The target is a response regulator receiver domain-containing protein from Alphaproteobacteria: MPDLLSALRGRRILVVEDEYMMADDLQYDLEKAGAKVVGPVPSVADALRLLATEDAIDGAILDVNLRGEKAYPVADVLRDRGIPFVLATGYEQWALPGAYKDVPRCEKPVDLRHLARTLFG

The starting antibody Fv, with VH and VL each numbered sequentially: VH: QVQLVQSGAEVKKPGSSVKVSCKASGGDFELSAFHWVRQAPGQGLEWIGRIWPVFGEINYNQKFKGRATITADKSTSTAYMELSSLRSEDTAVYYCARNSLLALYFLEYWGQGTLVTVSS VL: QIQLTQSPSSLSASVGDRVTITCSASSSIGAVYWYQQKPGKAPKAWIYYGDELASGVPSRFSGSGSGTDYTLTISSLQPEDFATYYCQQYQNNVATFGGGTKVEIK

A model of the two together, with the target as the first chain:
């Protein structure tokens, strides 16, 4: 019965979050659990450039709203590449596009045990 | 203002090649995916392929692999599609299209189309 | 590679009618995208992610479905809706289009 947080150890996690302090806090927590954070980045453009240059990403957490733009183009790349991800959002399931209504959602502040189970469990 | 302006109509002989250009303005050229889609007279839409410069990715419909070459020139914000070994059934309107900011695989912006006629 | 079958290939209906067009995929897909095309014009982006309307698309249009079966519905057909509608998917680095559904107004 492995500890849920141990599933994060050695994993490369993309963080897309436009709120600086939230991104910093999440990065700290993930690194303390033994993950490597890719990013954090605050925009769709920056996330796409990271996806173009970074080796192997094991999972991602995306804020749906990034200063008024939606993160769905990043989600499209992750889905196409088979990279598991969660949406960090207050959006209810019904407010998401049909293609993304069944993607795991994560309330803020992010619970790392929930994240680990969702991405890697 | 996102715009895609294509090169003009062409008449080609069987066995030759055609290269259609698509000048993009507005948005970020490197981060955009550019698709080529053709439509033969009275027929439906047929996807040829895509280039996505930021990832260095080029993907083709298997039907056109070996005949189609898709390229992009970032310095002129222009995408190109070249089709070789033309046949009469390649007569079609060739469109370039660019992805949506809302959805990566949604072709939101379309060029005006380029008629290529292959006459025997 | 995933084939999309649209049904019907054409239809005629009266102004005010409810019209439903189907798009069936040969295997499960994550999303469908819809385009409207009028004669002599480039296609116009219409519906994305299966159920989201592109900017400027009238609210009488809707999309639904998941997996292999998707629909586009016009709740009250208008004369300007005369067009051919195409569905599209993109999966495994390949896009495919359905064969189109031509909607004619009586």
């Amino acid at each position: 019965m492995p500890d849920l947080l141990s599933a994060l150890r050695g994993r490369r996690i993309l963080v897309v979050e436009d709120e600086y302090m939230m991104a910093d806090d999440l990065q700290y927590d993930l690194e303390k659990a033994g993950a490597k954070v890719v990013g954090p980045v605050p925009s769709v453009a920056d996330a796409l450039r990271l996806l173009a240059t970074e080796d192997a990403i094991d999972g991602a957490i995306l804020d749906v709203n990034l200063r008024g733009e939606k993160a769905y183009p990043v989600a499209d790349v992750l889905r196409d590449r088979g990279i598991p991800f969660v949406l960090a959002t207050g959006y209810e399931q019904w407010a998401l596009p049909g293609a993304y209504k069944d993607v795991p959602r994560c309330e803020k502040p992010v619970d790392l045990r929930h994240l680990a189970r969702t991405l890697f469990g | 203002q996102v715009q895609l302006v294509q090169s003009g109509a062409e008449v080609k002989k069987p066995g030759s090649s055609v290269k259609v250009s698509c000048k993009a303005s507005g948005g970020d050229f490197e981060l955009s995916a550019f698709h080529w889609v053709r439509q033969a007279p009275g027929q439906g839409l047929e996807w040829i392929g895509r280039i996505w410069p930021v990832f260095g990715e080029i993907n083709y419909n298997q039907k056109f692999k070996g005949r189609a070459t898709i390229t992009a020139d970032k310095s002129t914000s222009t995408a190109y599609m070249e089709l070789s070994s033309l046949r009469s059934e390649d007569t079609a309107v060739y469109y370039c299209a660019r992805n949506s900011l809302l959805a990566l695989y949604f072709l939101e912006y379309w060029g005006q189309g380029t008629l290529v006629t292959v006459s025997s | 590679q995933i084939q999309l079958t649209q049904s019907p290939s054409s239809l005629s209906a009266s102004v005010g009618d409810r019209v439903t067009i189907t798009c069936s995929a040969s295997s499960s897909i994550g999303a469908v995208y819809w385009y409207q095309q009028k004669p002599g014009k480039a296609p116009k982006a219409w519906i994305y992610y299966g159920d989201e309307l592109a900017s400027g698309v009238p609210s009488r249009f809707s999309g639904s479905g998941s997996g292999t079966d998707y629909t586009l519905t016009i709740s009250s057909l208008q004369p300007e809706d005369f067009a051919t509608y195409y569905c599209q998917q993109y999966q495994n680095n390949v896009a495919t289009f359905g064969g189109g559904t031509k909607v004619e107004i009586k």

All structures and outcomes here are computed, with each verdict resting on a predicted interface and none on a laboratory measurement.

## Round 1: VH 31 and 52

What do VH L31->Q and VH W52->M do together? They give a far poorer predicted binder. VH L31 rests against target A45 and R49, and VH W52 against target V77. The variant cannot be placed reliably, so its contacts are unknown, though losing hydrophobic cover on these helices is a plausible cause.

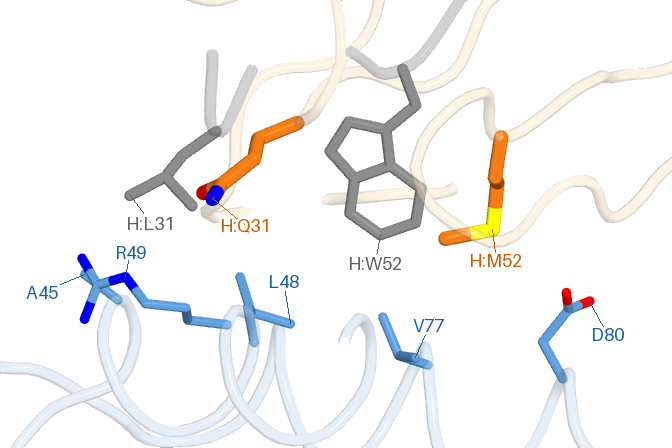
VH L31->Q and VH W52->M near target A45, R49 and V77, with old side chains gray, new ones orange and target residues blue. Throughout, dashed lines are the polar contacts of just the one model drawn; the text goes by what most predictions agree on, which may be fewer bonds.

## Round 2: VH 55 and VL 30

How does the starting design take VH F55->E with VL G30->E? The modelled interface deteriorates sharply. VH F55 lies across target L48, L51, A52 and R81. Glutamate loses the leucines and forms a salt bridge with R81, while VH E57 loses its own bridge to that arginine. VL E30 pairs with target R79, but the new charge pairs apparently cannot replace the ring's packing.

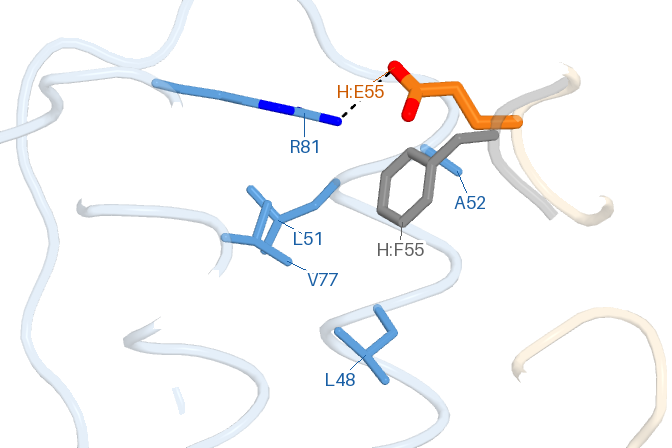
VH F55->E beside target L48, L51, A52 and R81.

## Round 3: VH 54 and 103

What about VH V54->M with VH A103->N? This pair is predicted to weaken binding greatly. Methionine extends valine's contact with target R49 to L48 and A52, while asparagine only grazes target P73. Elsewhere, VL Y49 lets go of target D76, and VL D51 loses its hydrogen bond to the target G98 backbone. Those losses may outweigh the added packing.

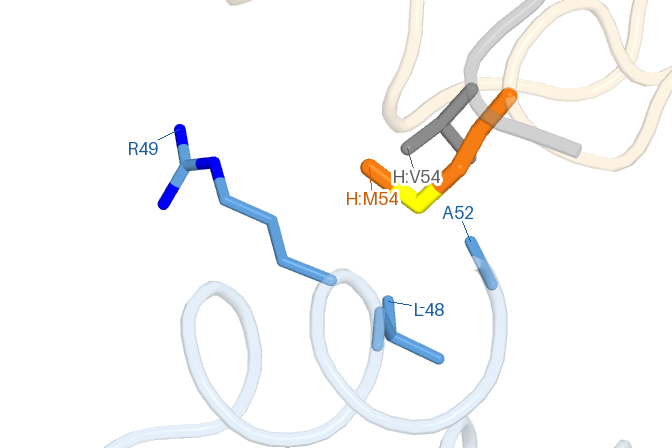
VH V54->M with target L48, R49 and A52.

## Round 4: VL 30 and 90

What follows from VL G30->Y and VL Y90->F? The modelled interface improves, and this becomes the running best. Tyrosine leans on target R79, which glycine hardly reaches, and VH Y105 gains a hydrogen bond to target D80. VL 90 has no lasting target contact in either form. The tyrosine is the more obvious explanation, but neither replacement is tested alone.

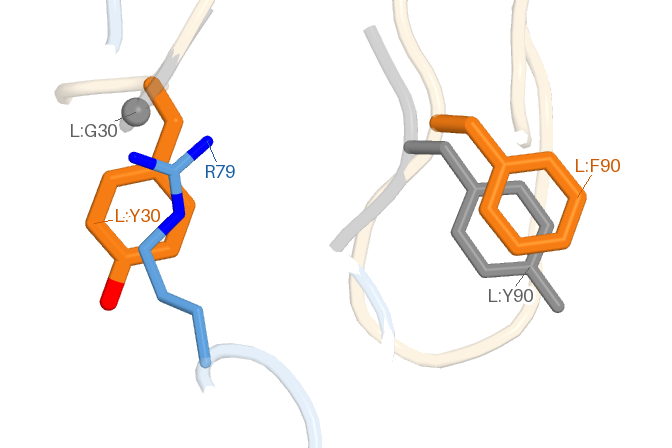
VL G30->Y and VL Y90->F, shown with target R79.

## Round 5: VH 103 and VL 49

How do VH A103->V and VL Y49->L fare? They are expected to hurt. VL Y49 nestles among target Y72, D76, P97, A99 and Y100 and hydrogen-bonds to D76. Leucine retains only P97 and Y100, and nearby VL D51 and VL E52 lose their holds on that target loop. Valine merely brushes target P73, so the missing tyrosine seems the likelier cause.

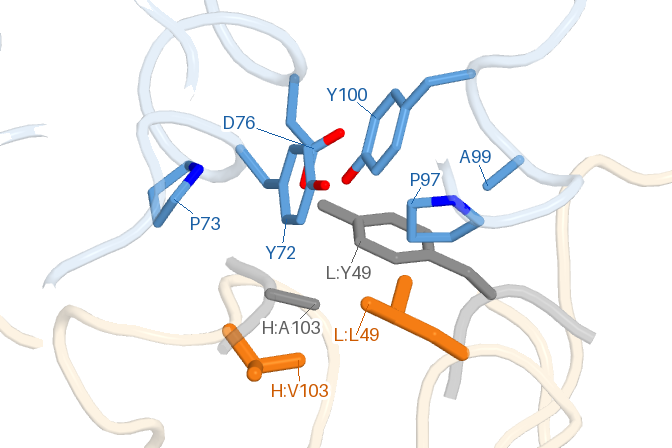
VL Y49->L and VH A103->V among target Y72, P73, D76, P97 and Y100.

## Round 6: VL 30

What does VL Y30->D do alone? Predicted binding is about the same, and the running best keeps tyrosine. Aspartate also sits against target R79, though VH F55 slips off target L48. That contact with the arginine apparently needs no aromatic ring.

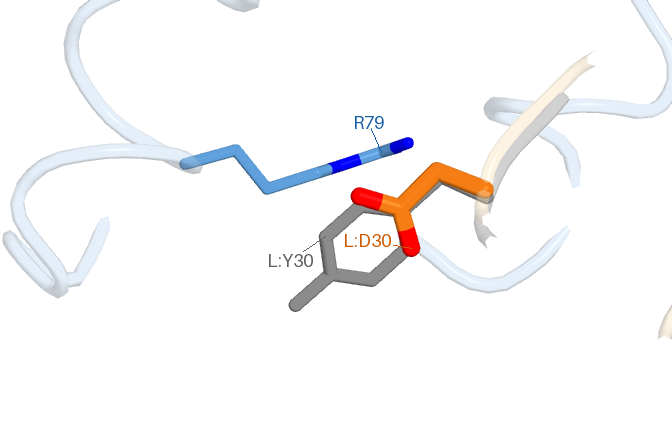
VL Y30->D beside target R79.

## Round 7: VL 49 and 52

What happens with VL Y49->V and VL E52->Q? They are predicted to destabilize the complex severely. Glutamine keeps glutamate's contact with target P97. Valine still meets target P97, A99 and Y100 but loses Y72 and D76, hydrogen bond included. A new salt bridge between VH E30 and target R49 does not compensate, suggesting that tyrosine's reach from loop to helix matters.

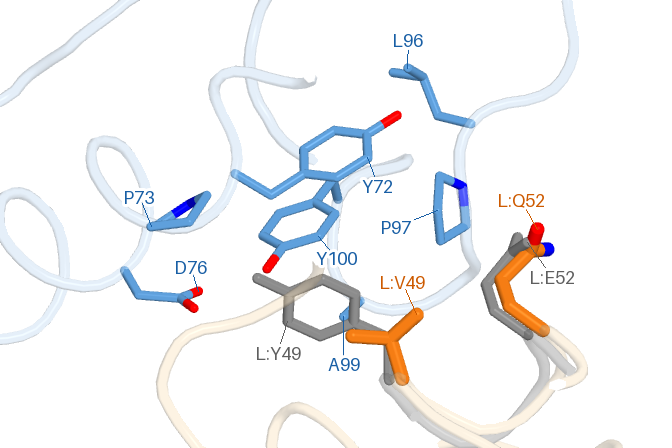
VL Y49->V and VL E52->Q with target Y72, D76, P97, A99 and Y100.

## Round 8: VH 54 and 55

Where do VH V54->W and VH F55->Y lead? The result is a poorer predicted binder. In the running best, valine only skims target A52, whereas tryptophan presses on R49 and A52 and hydrogen-bonds to the R49 backbone. Tyrosine trades phenylalanine's packing on target L48 for a hydrogen bond to its backbone. These contacts do not explain the decline, though burying polar groups may carry a cost.

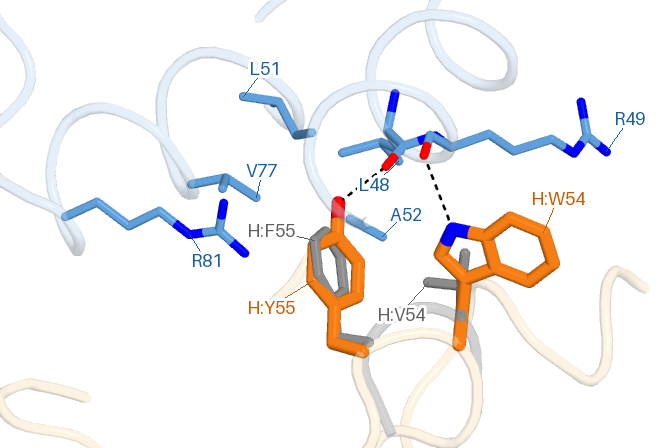
VH V54->W and VH F55->Y against target L48, R49, L51, A52 and R81.

## Round 9: VH 105

What is the effect of VH Y105->H? It is predicted to strengthen binding and joins the running best. Tyrosine lies against target D76 and D80 and hydrogen-bonds to D80, while histidine keeps just the bond. A smaller polar ring may suit this acidic stretch of helix because it offers a partner without crowding the carboxylates.

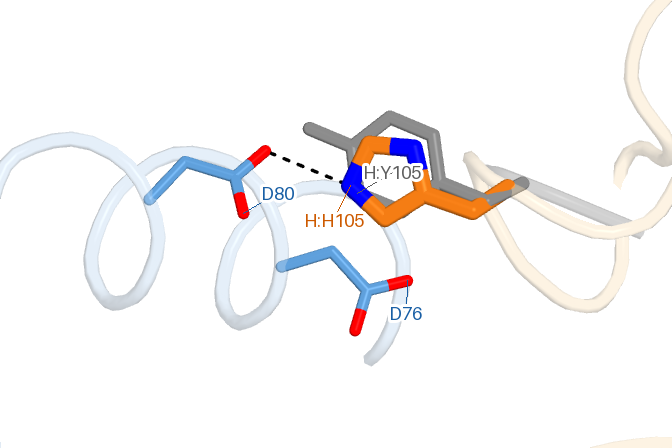
VH Y105->H next to target D76 and D80.

## Round 10: VH 101 and VL 50

What comes of VH L101->E with VL G50->I? Together they are predicted to stabilize the complex, and both are carried forward. Isoleucine settles onto target G98 and A99, where glycine has no steady contact, and the VL Y49 backbone now hydrogen-bonds to the backbone of those residues. VH 101 stays at the fringe of target P73. A closer fit to the loop probably contributes, although the replacements are not separated.

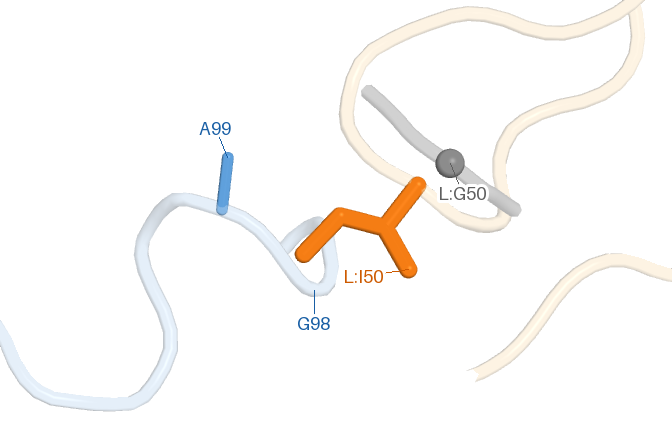
VL G50->I beside target G98 and A99.

## Round 11: VH 102 and 103

How does the design respond to VH L102->M and VH A103->R? It becomes a much poorer predicted binder. Methionine exchanges leucine's faint touch on target Y72 and P73 for packing on E69, and arginine, like alanine, scarcely meets P73. Other VH residues gain packing, so the contacts leave the drop unexplained. A long, charged side chain may be hard to accommodate at VH 103.

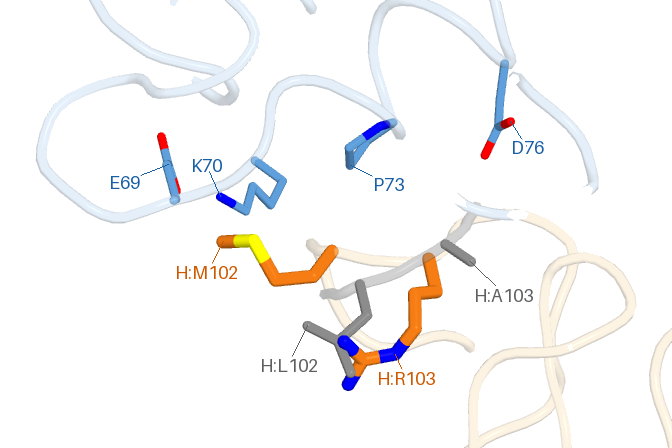
VH L102->M and VH A103->R near target E69, K70, P73 and D76.

## Round 12: VL 30 again

What does VL Y30->E bring? The modelled interface holds about level, and tyrosine stays. Glutamate preserves the packing on target R79 and adds a salt bridge, whose benefit may be offset by stripping water from the charges. This also hints that VH F55->E drives the loss in round 2, albeit in a different background.

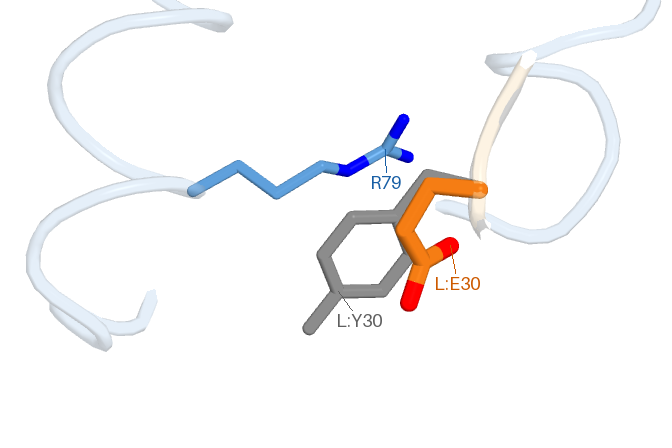
VL Y30->E alongside target R79.

## Round 13: VL 51

How does VL D51->L turn out? It is predicted to weaken binding. Aspartate hydrogen-bonds to the target G98 backbone, while leucine can only rest against it. VL Y49 also loses its backbone bonds to target G98 and A99, and VL I50 comes away from A99. The aspartate seems to keep the two loops aligned.

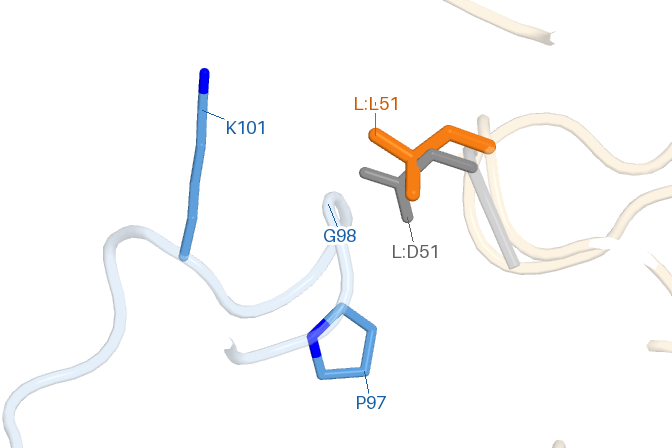
VL D51->L by target P97, G98 and K101.

## Round 14: VL 91

And what of VL Q91->E? It is expected neither to help nor to hurt much, and is not kept. Neither side chain engages the target steadily. VL Y30 gains a hydrogen bond to target D76 and contact with A99, without a clear net benefit.

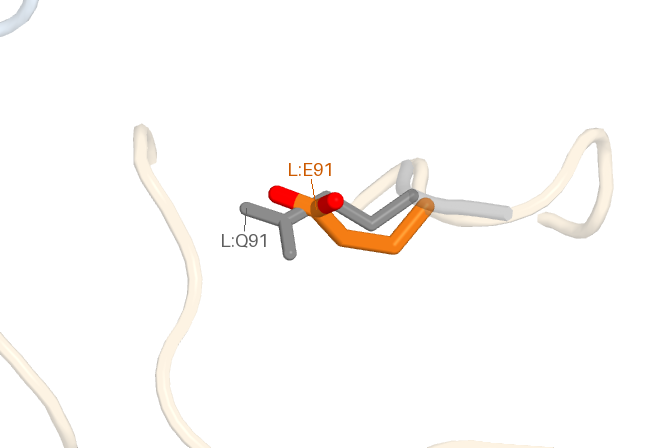
VL Q91->E, with no target residue close enough to draw.

## Round 15: VH 104 and VL 50

What results from VH L104->I with VL I50->T? Predicted binding is essentially unchanged, so the running best stands. VH I104 keeps leucine's packing and backbone hydrogen bond with target D76 and adds P73, while VL T50 gives up target G98 and A99. The gain and loss may cancel, or both may be small.

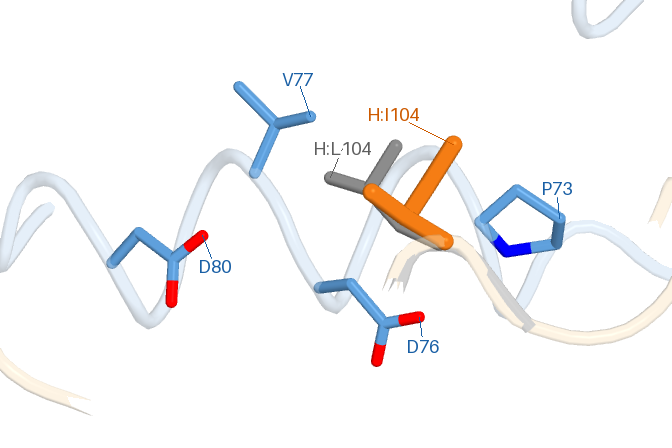
VH L104->I among target P73, D76, V77 and D80.

## What the predictions favor

The overall best is the round 10 design, a far better predicted binder than the start, with a confidently modelled interface. It carries VH L101->E, VH Y105->H, VL G30->Y, VL G50->I and VL Y90->F.

Its sequences are: VH: QVQLVQSGAEVKKPGSSVKVSCKASGGDFELSAFHWVRQAPGQGLEWIGRIWPVFGEINYNQKFKGRATITADKSTSTAYMELSSLRSEDTAVYYCARNSELALHFLEYWGQGTLVTVSS VL: QIQLTQSPSSLSASVGDRVTITCSASSSIYAVYWYQQKPGKAPKAWIYYIDELASGVPSRFSGSGSGTDYTLTISSLQPEDFATYYCQQFQNNVATFGGGTKVEIK

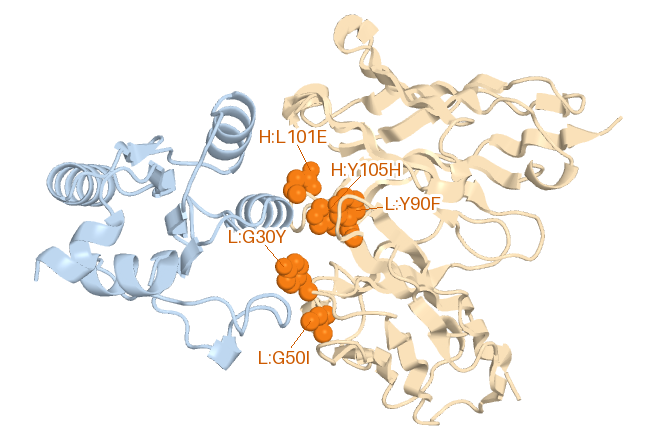
The whole final complex, with the target pale blue, the binder pale orange and side chains that differ from the start as orange spheres.

On the target's hydrophobic helical patch, formed by A45, L48, L51, A52 and V77, the predictions favor nonpolar packing from VH L31, VH W52 and VH F55. Acidic VH D28 and VH E57 flank it, pairing with target R49 and R81. Along the acidic stretch, they favor histidine over tyrosine at VH 105 for target D80, while the VH 104 backbone bonds to target D76. Tyrosine, aspartate and glutamate serve about equally at VL 30 against target R79.

At the target's P97 to Y100 loop, they favor tyrosine at VL 49, which also reaches target Y72 and D76, and a hydrogen-bonding aspartate at VL 51. Isoleucine at VL 50 adds packing, though it may not be essential.

The predictions argue against making the hydrophobic contacts more polar, shrinking VL Y49 or enlarging VH A103, with the caveat that all of these are tried only in pairs. Extra contacts are no guarantee of a gain, and trading the VL D51 hydrogen bond for nonpolar packing is expected to hurt even on its own.